# Mutating a nanobody against a bacterial HPt domain-containing protein

The target was a bacterial HPt domain-containing protein: MTETILNQSMIKDIQDVMGDEAIEVISELIHSFLRDAPKQIVKMKDGVVENDREVVLLAAHTLKGSSANIGAEFLSSTSFELEMTAESDDIPLILSKINNIENAFNTTKAELQRVASNF

The starting nanobody, numbered sequentially rather than by an antibody scheme, was: DVQLQESGGGSVQAGGSLTLSCTASGLDISMYWNGWYRQAPGKERELIATILDDGRTAYKDSVQGRFIITRDNTGDNTKSTVTLQMNRLKPEDTAVYYCNTSRLLGSSETWGQGTRVTVSS

Predicted starting complex, target first:
Amino acid sequence: MTETILNQSMIKDIQDVMGDEAIEVISELIHSFLRDAPKQIVKMKDGVVENDREVVLLAAHTLKGSSANIGAEFLSSTSFELEMTAESDDIPLILSKINNIENAFNTTKAELQRVASNF
Amino acid sequence: DVQLQESGGGSVQAGGSLTLSCTASGLDISMYWNGWYRQAPGKERELIATILDDGRTAYKDSVQGRFIITRDNTGDNTKSTVTLQMNRLKPEDTAVYYCNTSRLLGSSETWGQGTRVTVSS
């Protein structure tokens, strides 16, 4: 099941026009996402520990948005599933969905790190 | 769900100006990279102007100083506009012009239908 694919065609076109500035912009976007997304996953886990489902919901909502913004559609979709059910699911199911989110993030992270290593 | 529509193409004499518009619906384009491409007869489609999610712009050398890309970044996700002001047009600017919006990941690029620009000498 393919989750995330880098848009290499657009990146090449942007680099051909912008040169090194494109690399800088792309690197900053990647680093910002890789810094902030894990914080949302930590918030989800902390929300479960503290029995605070609204914290889980909000963290899932935030990760859904930031993932959609960079085009990480599977990560966004798995975050949305948790967002929609955080208030109603049993704790084991919430933990299972957080695990799915974490796996989807690791796939997204690997692809983004691969791109960054080529700069 | 996301739709792009180009407008503003037409015929103009060399030295003239045209303004192309690209309207996006169902999308907050301020979070995306937007570009204008063109395809001249017998040529491959080429990116000529881009505006990034942070508002920075860049241009192909052949249009630098003549073309200006702008974007409405009000954050309203119902309608958004990307504009290409084309000045001092030359016959070699004759092409079909396409707008595009895309993101760093995925294959979910969105293209418009194109608008034809003809510049006569």
């Amino acid at each position: 099941m393919t989750e995330t694919i880098l848009n290499q065609s657009m990146i090449k076109d942007i680099q051909d026009v912008m040169g090194d500035e494109a690399i800088e912009v792309i690197s900053e976007l990647i680093h910002s996402f890789l810094r902030d997304a894990p914080k949302q996953i930590v918030k989800m886990k902390d929300g479960v520990v503290e029995n605070d489902r609204e914290v889980v919901l909000l963290a899932a909502h935030t990760l859904k948005g930031s993932s959609a913004n960079i085009g990480a559609e599977f990560l966004s979709s798995t975050s949305f599933e948790l967002e929609m059910t955080a208030e109603s699911d049993d704790i084991p199911l919430i933990l299972s969905k957080i695990n799915n989110i974490e796996n989807a993030f690791n796939t997204t992270k690997a692809e983004l790190q691969r791109v960054a290593s080529n700069f | 769900d996301v739709q792009l529509q180009e407008s503003g193409g037409g015929s103009v004499q060399a030295g003239g100006s045209l303004t192309l518009s690209c309207t996006a619906s169902g999308l907050d384009i301020s979070m995306y990279w937007n570009g204008w491409y063109r395809q001249a007869p017998g040529k491959e489609r080429e990116l000529i102007a881009t505006i990034l999610d942070d508002g920075r712009t860049a241009y192909k050398d052949s249009v630098q100083g003549r073309f200006i890309i702008t974007r409405d970044n009000t954050g309203d996700n119902t309608k958004s506009t990307v504009t290409l002001q084309m000045n001092r047009l030359k016959p070699e600017d004759t092409a079909v012009y396409y707008c595009n919006t895309s993101r760093l990941l995925g294959s979910s690029e969105t293209w418009g239908q194109g608008t034809r620009v003809t510049v006569s000498s």

All structures and binding outcomes here were predicted by computer, and none came from an experiment.

## Round 1: S102G+L104H

Think of S102G+L104H as a large downgrade to predicted binding. In the binder's CDR3, Ser102 had rested on target Met10, while Leu104 had nestled among target Leu6, Ile11, Leu29 and Ile30. The mutant could not be placed reliably. Polar histidine may have suited that greasy patch poorly, or glycine may have loosened the loop. The starting design remained the baseline.

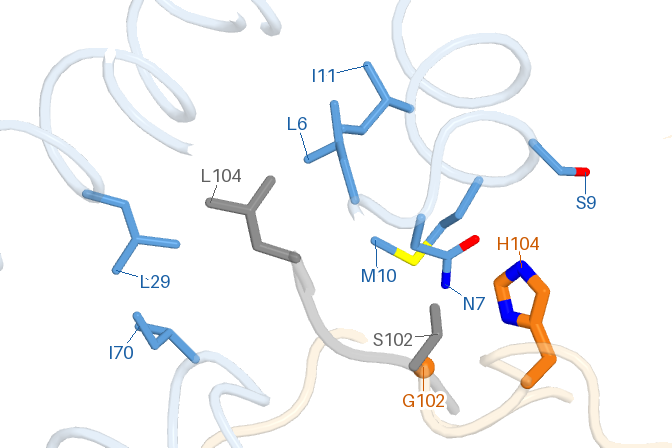
S102G+L104H overlaid on the earlier pose near target Met10, Ile11 and Leu29, with old side chains gray, new ones orange and target residues blue. In every panel, a dashed line is a polar contact in that particular model; the text counts only contacts that most of the models share.

## Round 2: L105H+E109F

Once L105H+E109F was in the sequence, predicted affinity was far lower. Binder Leu105 had lain against target Thr4, Leu6, Gly71, Ala72 and Leu112, and binder Glu109 had hydrogen-bonded to target Asn7. No dependable complex emerged, and either the lost hydrophobic side chain or the lost hydrogen-bond acceptor could have been responsible.

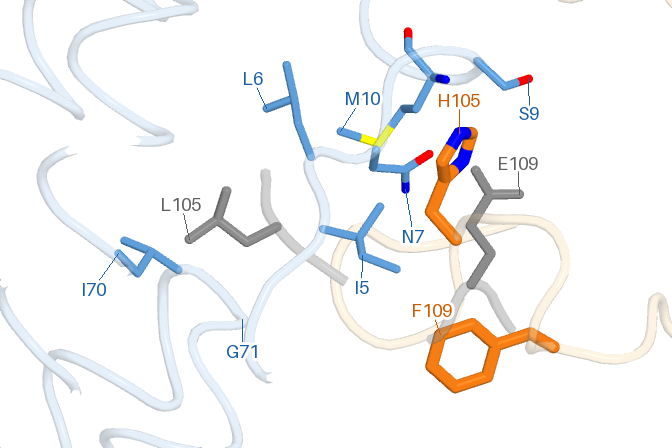
L105H+E109F overlaid on the earlier pose, near target Leu6, Asn7 and Gly71.

## Round 3: E109D

With E109D, the binder was predicted to hold the target more firmly. Aspartate kept the negative charge at this CDR3 position and the hydrogen bond to target Asn7, but no longer packed against that residue. The shorter side chain may have been less costly to hold still, though the contacts alone did not explain the gain. E109D joined the baseline.

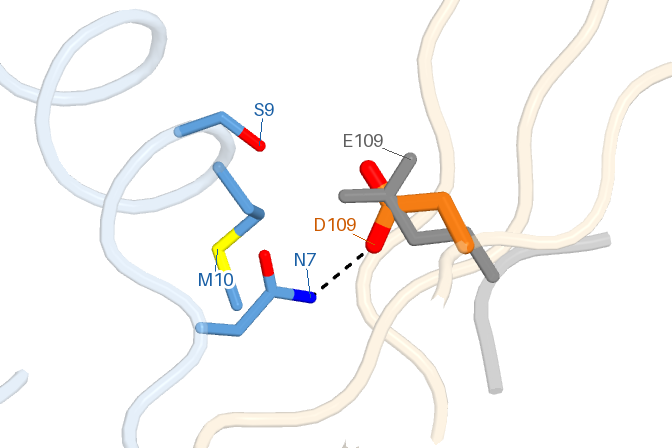
E109D beside target Asn7, Ser9 and Met10.

## Round 4: L52N

L52N amounted to a major downgrade in modelled binding. In CDR2, Leu52 had covered target Met18 and Val25, whereas asparagine formed a hydrogen bond to target Glu28. Binder Thr50 also lost touch with target Ile14. One polar bond was apparently poor payment for the hydrophobic packing given up.

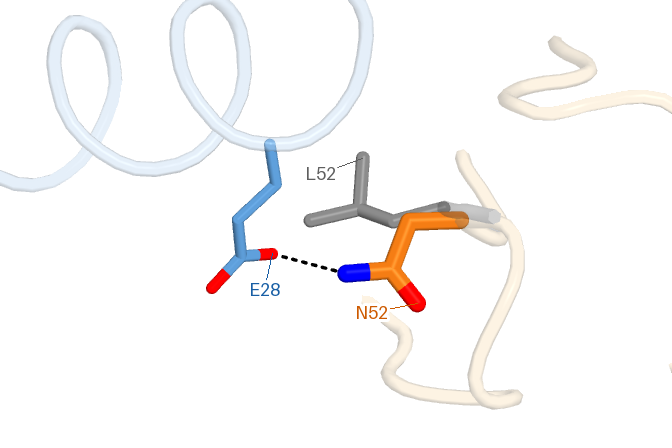
L52N near target Glu28, with the old binder overlaid on the new pose.

## Round 5: M31S+L105A

Once M31S+L105A was in place, expected affinity fell steeply. Met31 in CDR1 had leaned on target Asn69, and binder Leu105 had filled a patch including target Leu6, Ile70 and Leu112. With both trimmed, there was no trustworthy pose. As in round 2, losing Leu105 was a plausible cause, but it was not the only change.

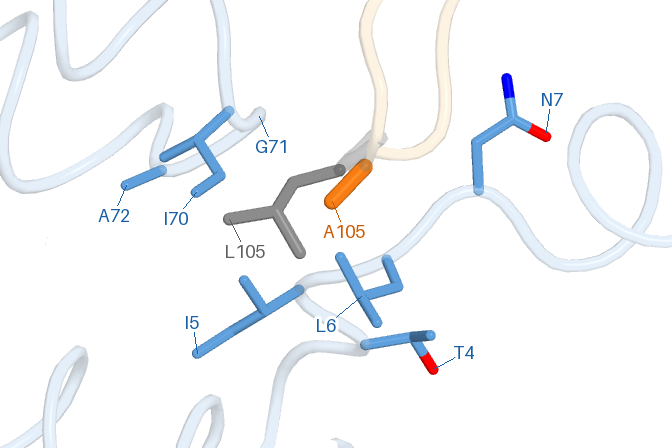
L105A among target Thr4, Leu6, Ile70 and Gly71.

## Round 6: R103Y+G106L

With R103Y+G106L, the binder's predicted grip was much weaker. Its Arg103 had made a salt bridge to target Glu73 and a hydrogen bond to the backbone of target Ala68, while its Gly106 had paired backbones with target Ile5. The mutations removed a charge and stiffened CDR3 with a bulkier residue, but the resulting complex was too uncertain to show what mattered.

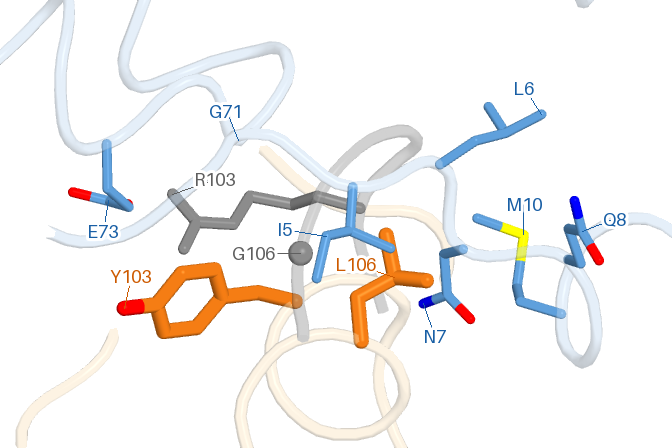
R103Y+G106L overlaid on the earlier pose, near target Ile5, Asn7 and Glu73.

## Round 7: M31W+S102L

Think of M31W+S102L as a large upgrade to predicted binding. Where binder Ser102 had reached only target Met10, leucine spanned Met10 and Ile14, a natural match for two nonpolar helix residues. Binder Trp31 merely grazed target Asn69, although its neighbor Tyr32 gained contact with target Ala68.

Some packing disappeared, including that of binder Leu52 on target Val25. Leu102 looked the likelier contributor, but neither mutation was tried alone. Both entered the baseline alongside E109D.

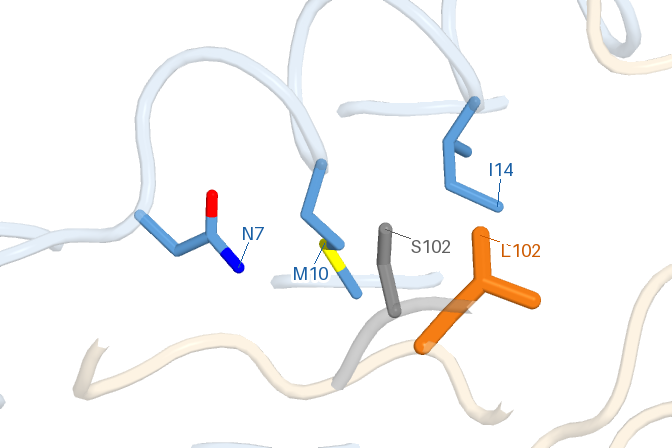
S102L next to target Asn7, Met10 and Ile14.

## Round 8: W31K+R103E

Once W31K+R103E was introduced, computed affinity dropped sharply. The binder adopted a different pose, with its Lys31 finding no lasting partner and its Glu103 lying against target Glu28. The charge reversal removed the salt bridge to target Glu73 and may have repelled that residue, though losing the tryptophan could also have mattered.

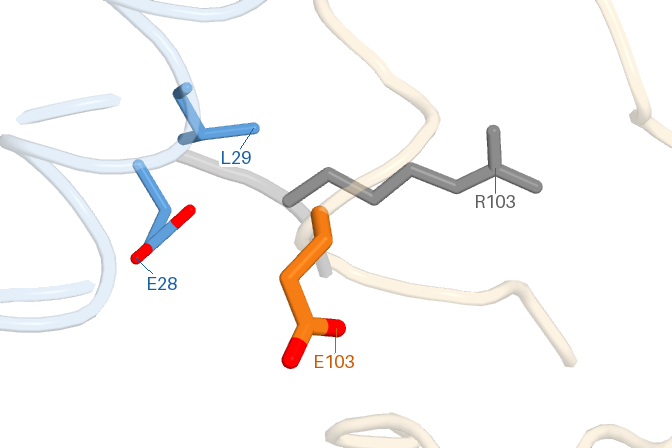
R103E near target Glu28 and Leu29, with the old binder overlaid on the new pose.

## Round 9: L52Y+R103N

With L52Y+R103N, the modelled binder held the target far less firmly. Its Tyr52 reached target Val25 and Leu29 as well as Met18, and its Asn103 kept the backbone bond to target Asn7 but not the salt bridge. The pose shifted, and binder Trp33 lost target Val25 and Ile26. Tyrosine may have been competing for a surface that tryptophan already covered well.

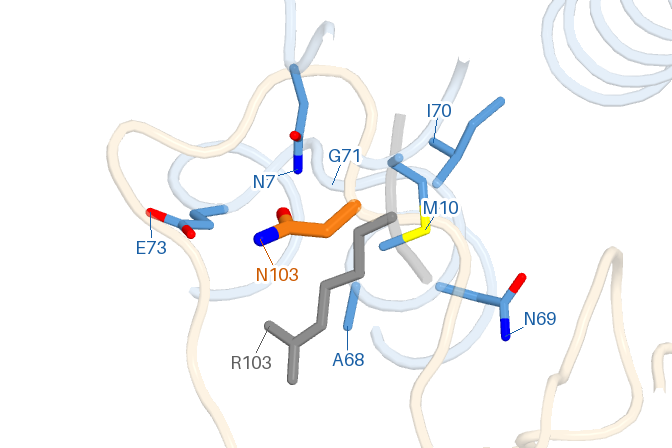
R103N with target Asn7, Gly71 and Glu73.

## Round 10: L52R+D53R

L52R+D53R was a severe downgrade to predicted binding. In CDR2, Arg52 traded target Met18 for Val25, and Arg53 made no stable contact where aspartate had skimmed target Asn69. Binder Trp33 again lost target Ile26. Two long, positively charged side chains probably fitted badly beside this largely hydrophobic surface, and neither formed a salt bridge with target Glu28.

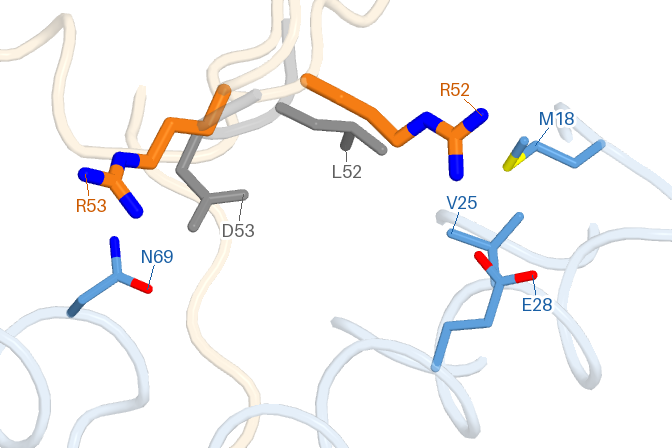
L52R+D53R with target Met18, Val25, Glu28 and Asn69.

## Round 11: Y59R

Once Y59R was in the sequence, predicted affinity was about the same. Tyrosine and arginine alike only brushed target Val17, although binder Lys60 gained contact with it. This CDR2 position seemed peripheral enough to tolerate quite different chemistry. The baseline kept Tyr59.

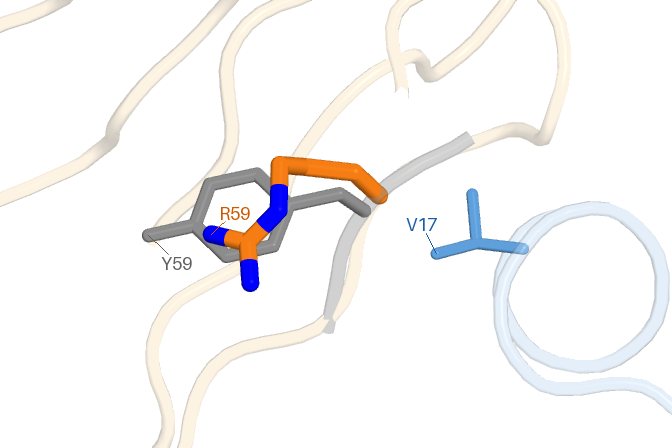
Y59R beside target Val17.

## Round 12: R103Y

With R103Y alone, the binder was expected to hold the target less firmly. Tyrosine preserved the backbone bond to target Asn7 and the contact with target Gly71, but the salt bridge to Glu73 vanished, and binder Leu105 slipped off target Ala72. The likely cost was giving up a charge pair with nothing in return.

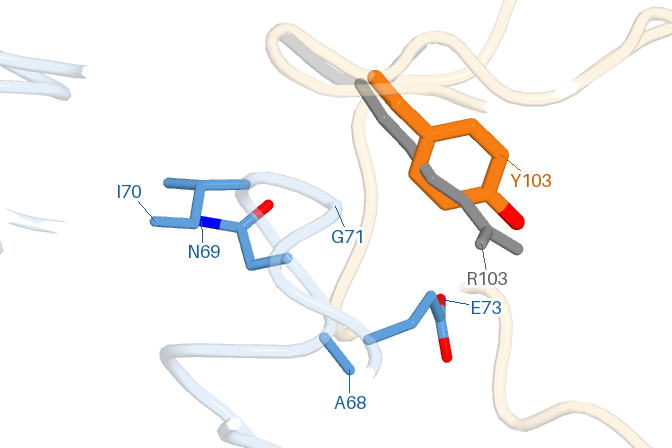
R103Y near target Ala68, Gly71 and Glu73.

## Round 13: D53F+R103Y

Think of D53F+R103Y as a downgrade to computed binding. Binder Phe53 made new contacts with target Leu29 and Asn69. Binder Tyr103 lay against target Gly71 and Glu73, lacking both the salt bridge and the backbone bond to target Asn7. Binder Trp33 and Leu104 also lost target Ile26 and Leu6, respectively. The added packing apparently did not cover these losses.

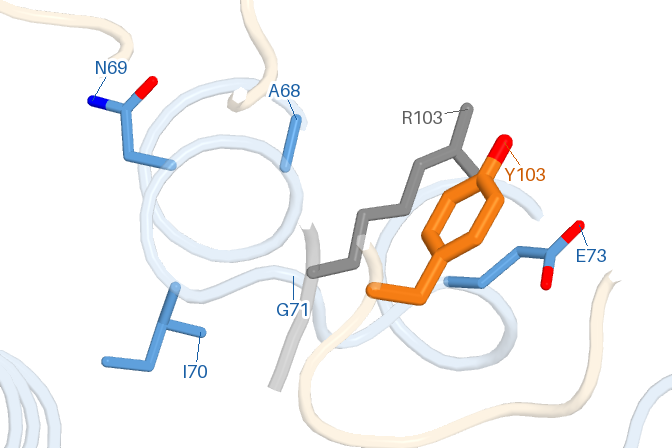
R103Y alongside target Asn69, Gly71 and Glu73.

## Round 14: R56K+L104H

Once R56K+L104H was present, modelled affinity was much lower. Binder Leu104 had sat among target Leu6, Ile11, Ile26, Ile30 and Ile70, with backbone bonds to Asn7 and Ile70. In the mutant's different pose, histidine scarcely reached target Asn69. In CDR2, Lys56 lacked arginine's salt bridge to target Glu28. Together with round 1, this suggested that position 104 needed a hydrophobic side chain, although L104H was never isolated.

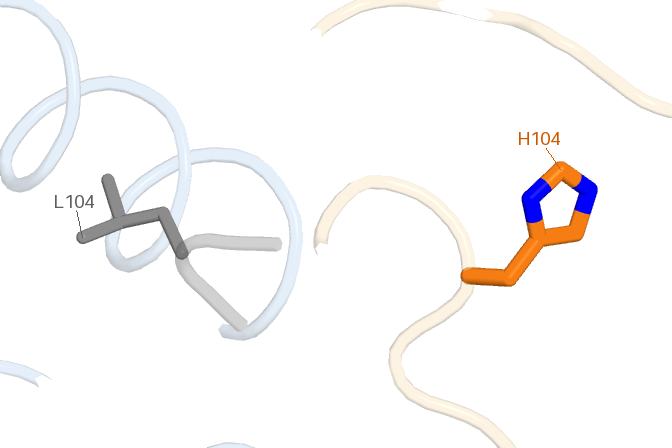
L104H with the old binder overlaid on the new pose and no target residue near enough to draw.

## Round 15: L102F

With L102F, the binder's predicted hold was far looser. Phenylalanine kept target Met10 and Ile14 and added Ile11 and Leu29, but binder Trp33 lost target Met10 and binder Tyr32 lost target Ala68. The ring may have crowded its neighbors in a space that leucine already filled, so touching more of the target did not mean fitting it better.

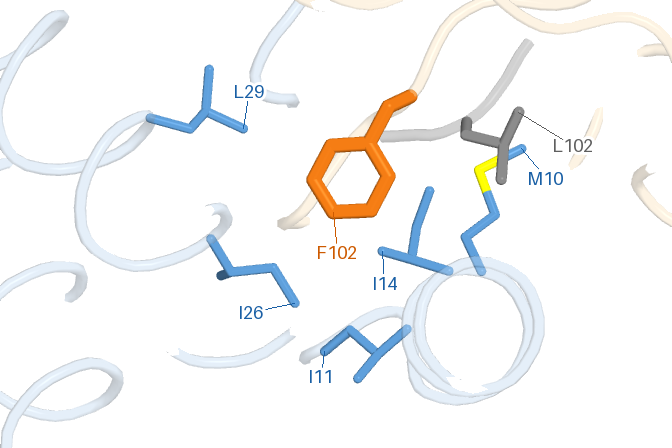
L102F among target Met10, Ile11, Ile14 and Leu29.

## Round 16: R56Y+L102R

R56Y+L102R came out as a large downgrade to expected binding. Binder Arg102 gained a hydrogen bond to target Ser9 and a salt bridge to target Asp13, but abandoned Ile14. Binder Tyr56 exchanged the salt bridge with target Glu28 for packing on Met18. The new polar contacts probably could not replace leucine's hydrophobic fit, and the lost Arg56 pairing may have added to the cost.

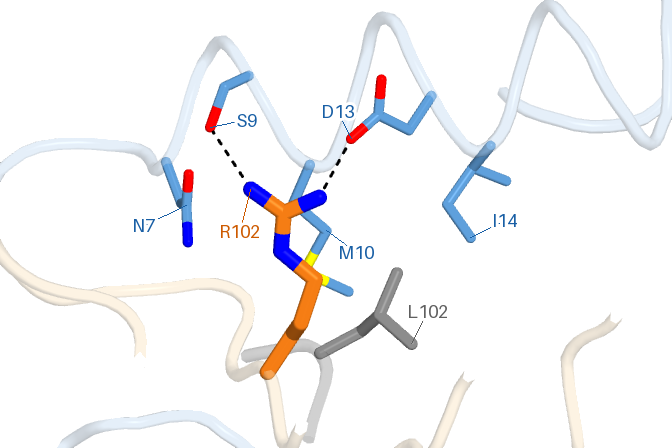
L102R with target Ser9, Met10, Asp13 and Ile14.

## Round 17: R103N+G106L

Once R103N+G106L was in the sequence, predicted affinity was lower. Binder Asn103 lost the salt bridge to target Glu73. Binder Leu106 settled against target Gly71 and Glu73, and its backbone bonded to target Asn7 instead of Ile5. Either the missing charge or the altered backbone pairing could have explained the decline.

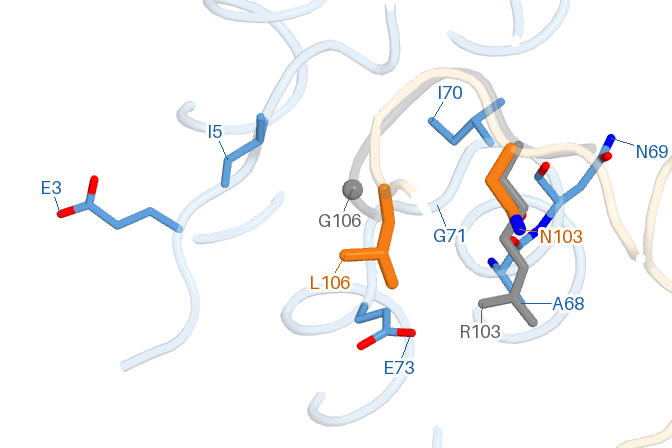
R103N+G106L near target Ile5, Gly71 and Glu73.

## Round 18: W33M+Y59W

With W33M+Y59W, the binder was computed to hold on much less firmly. Trp33 in CDR1 had stretched across target Met10, Ile14, Val25, Ile26 and Leu29, of which methionine retained only Ile14 and Val25. Binder Leu104 also lost target Leu6 and Ile11. Since binder Trp59 stayed at the fringe of target Val17, removing the broad ring at position 33 was the more probable cause.

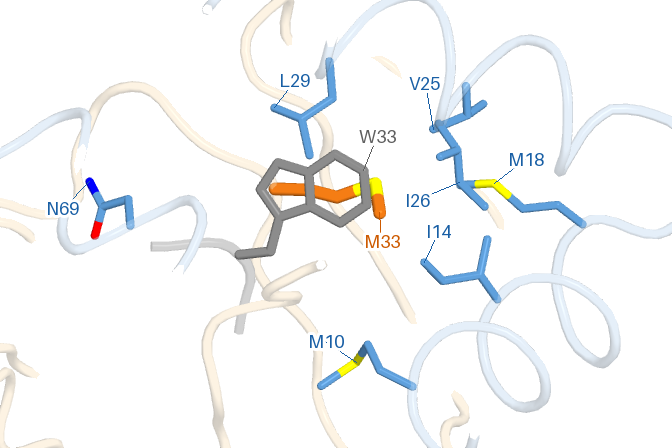
W33M facing target Met10, Ile14, Val25, Ile26 and Leu29.

## Round 19: R103I+G106K

Think of R103I+G106K as an upgrade to predicted binding. Binder Ile103 and Lys106 kept their backbone bonds to target Asn7 and Ile5, respectively. Yet the salt bridge to target Glu73 disappeared, as did binder Leu104's backbone bond to target Ile70, so the contacts did not account for the gain. Lysine may have replaced the loop's positive charge near an acidic target, and isoleucine may have favored an extended backbone. The pair joined the baseline together.

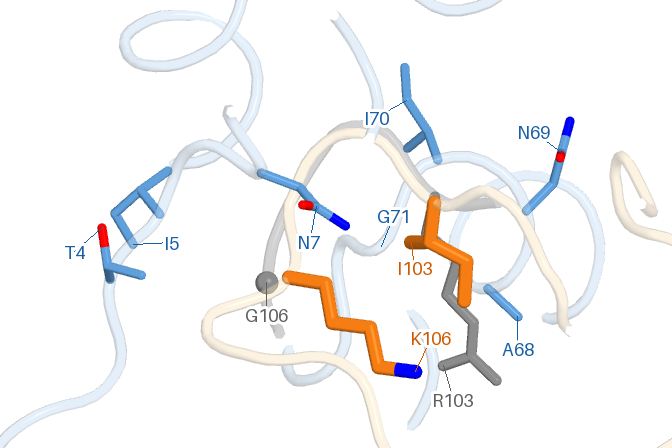
R103I+G106K with target Ile5, Asn7, Ile70 and Gly71.

## The final design: M31W+S102L+R103I+G106K+E109D

The best design, predicted to bind far better than the start and with a confidently modelled interface, was: DVQLQESGGGSVQAGGSLTLSCTASGLDISWYWNGWYRQAPGKERELIATILDDGRTAYKDSVQGRFIITRDNTGDNTKSTVTLQMNRLKPEDTAVYYCNTLILLKSSDTWGQGTRVTVSS

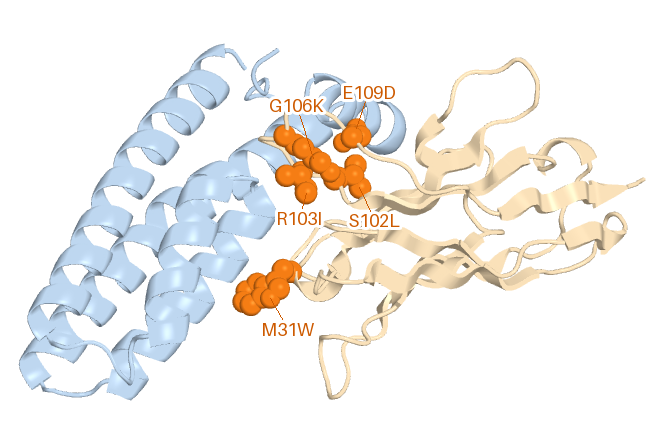
The whole final complex, with the target pale blue, the binder pale orange and side chains that differ from the start as orange spheres.

## What this target wants from a binder

The predictions favored a closely fitted hydrophobic core. On the binder, that meant a broad aromatic Trp33 across the target's helices, Leu102 on target Met10 and Ile14, Leu104 in the pocket around target Ile11 and Ile30, and Leu105 toward target Leu112. Binder Leu47, Leu52 and Ala58 extended the cover toward target Val17 and Met18. In the final model, binder Trp31 rested on target His61 and Gly65, and binder Tyr32 on target Ala68 and Asn69.

Around that core, the preferred design kept CDR3 backbone bonds to target Ile5, Asn7 and Ile70, a hydrogen bond from binder Tyr37 to target Asp13, and a salt bridge from binder Arg56 to target Glu28. Aspartate was favored over glutamate at binder position 109, and Arg103 was dispensable when Ile103 and Lys106 arrived together.

The predictions argued against asparagine at binder position 52, phenylalanine at 102 and tyrosine at 103. Less directly, paired mutations counted against shrinking Trp33, putting a charge at 52 or 102, and replacing Leu104 or Leu105 with polar or small residues. Overall, they favored side chains that fitted the existing core over ones that added contacts while disturbing it.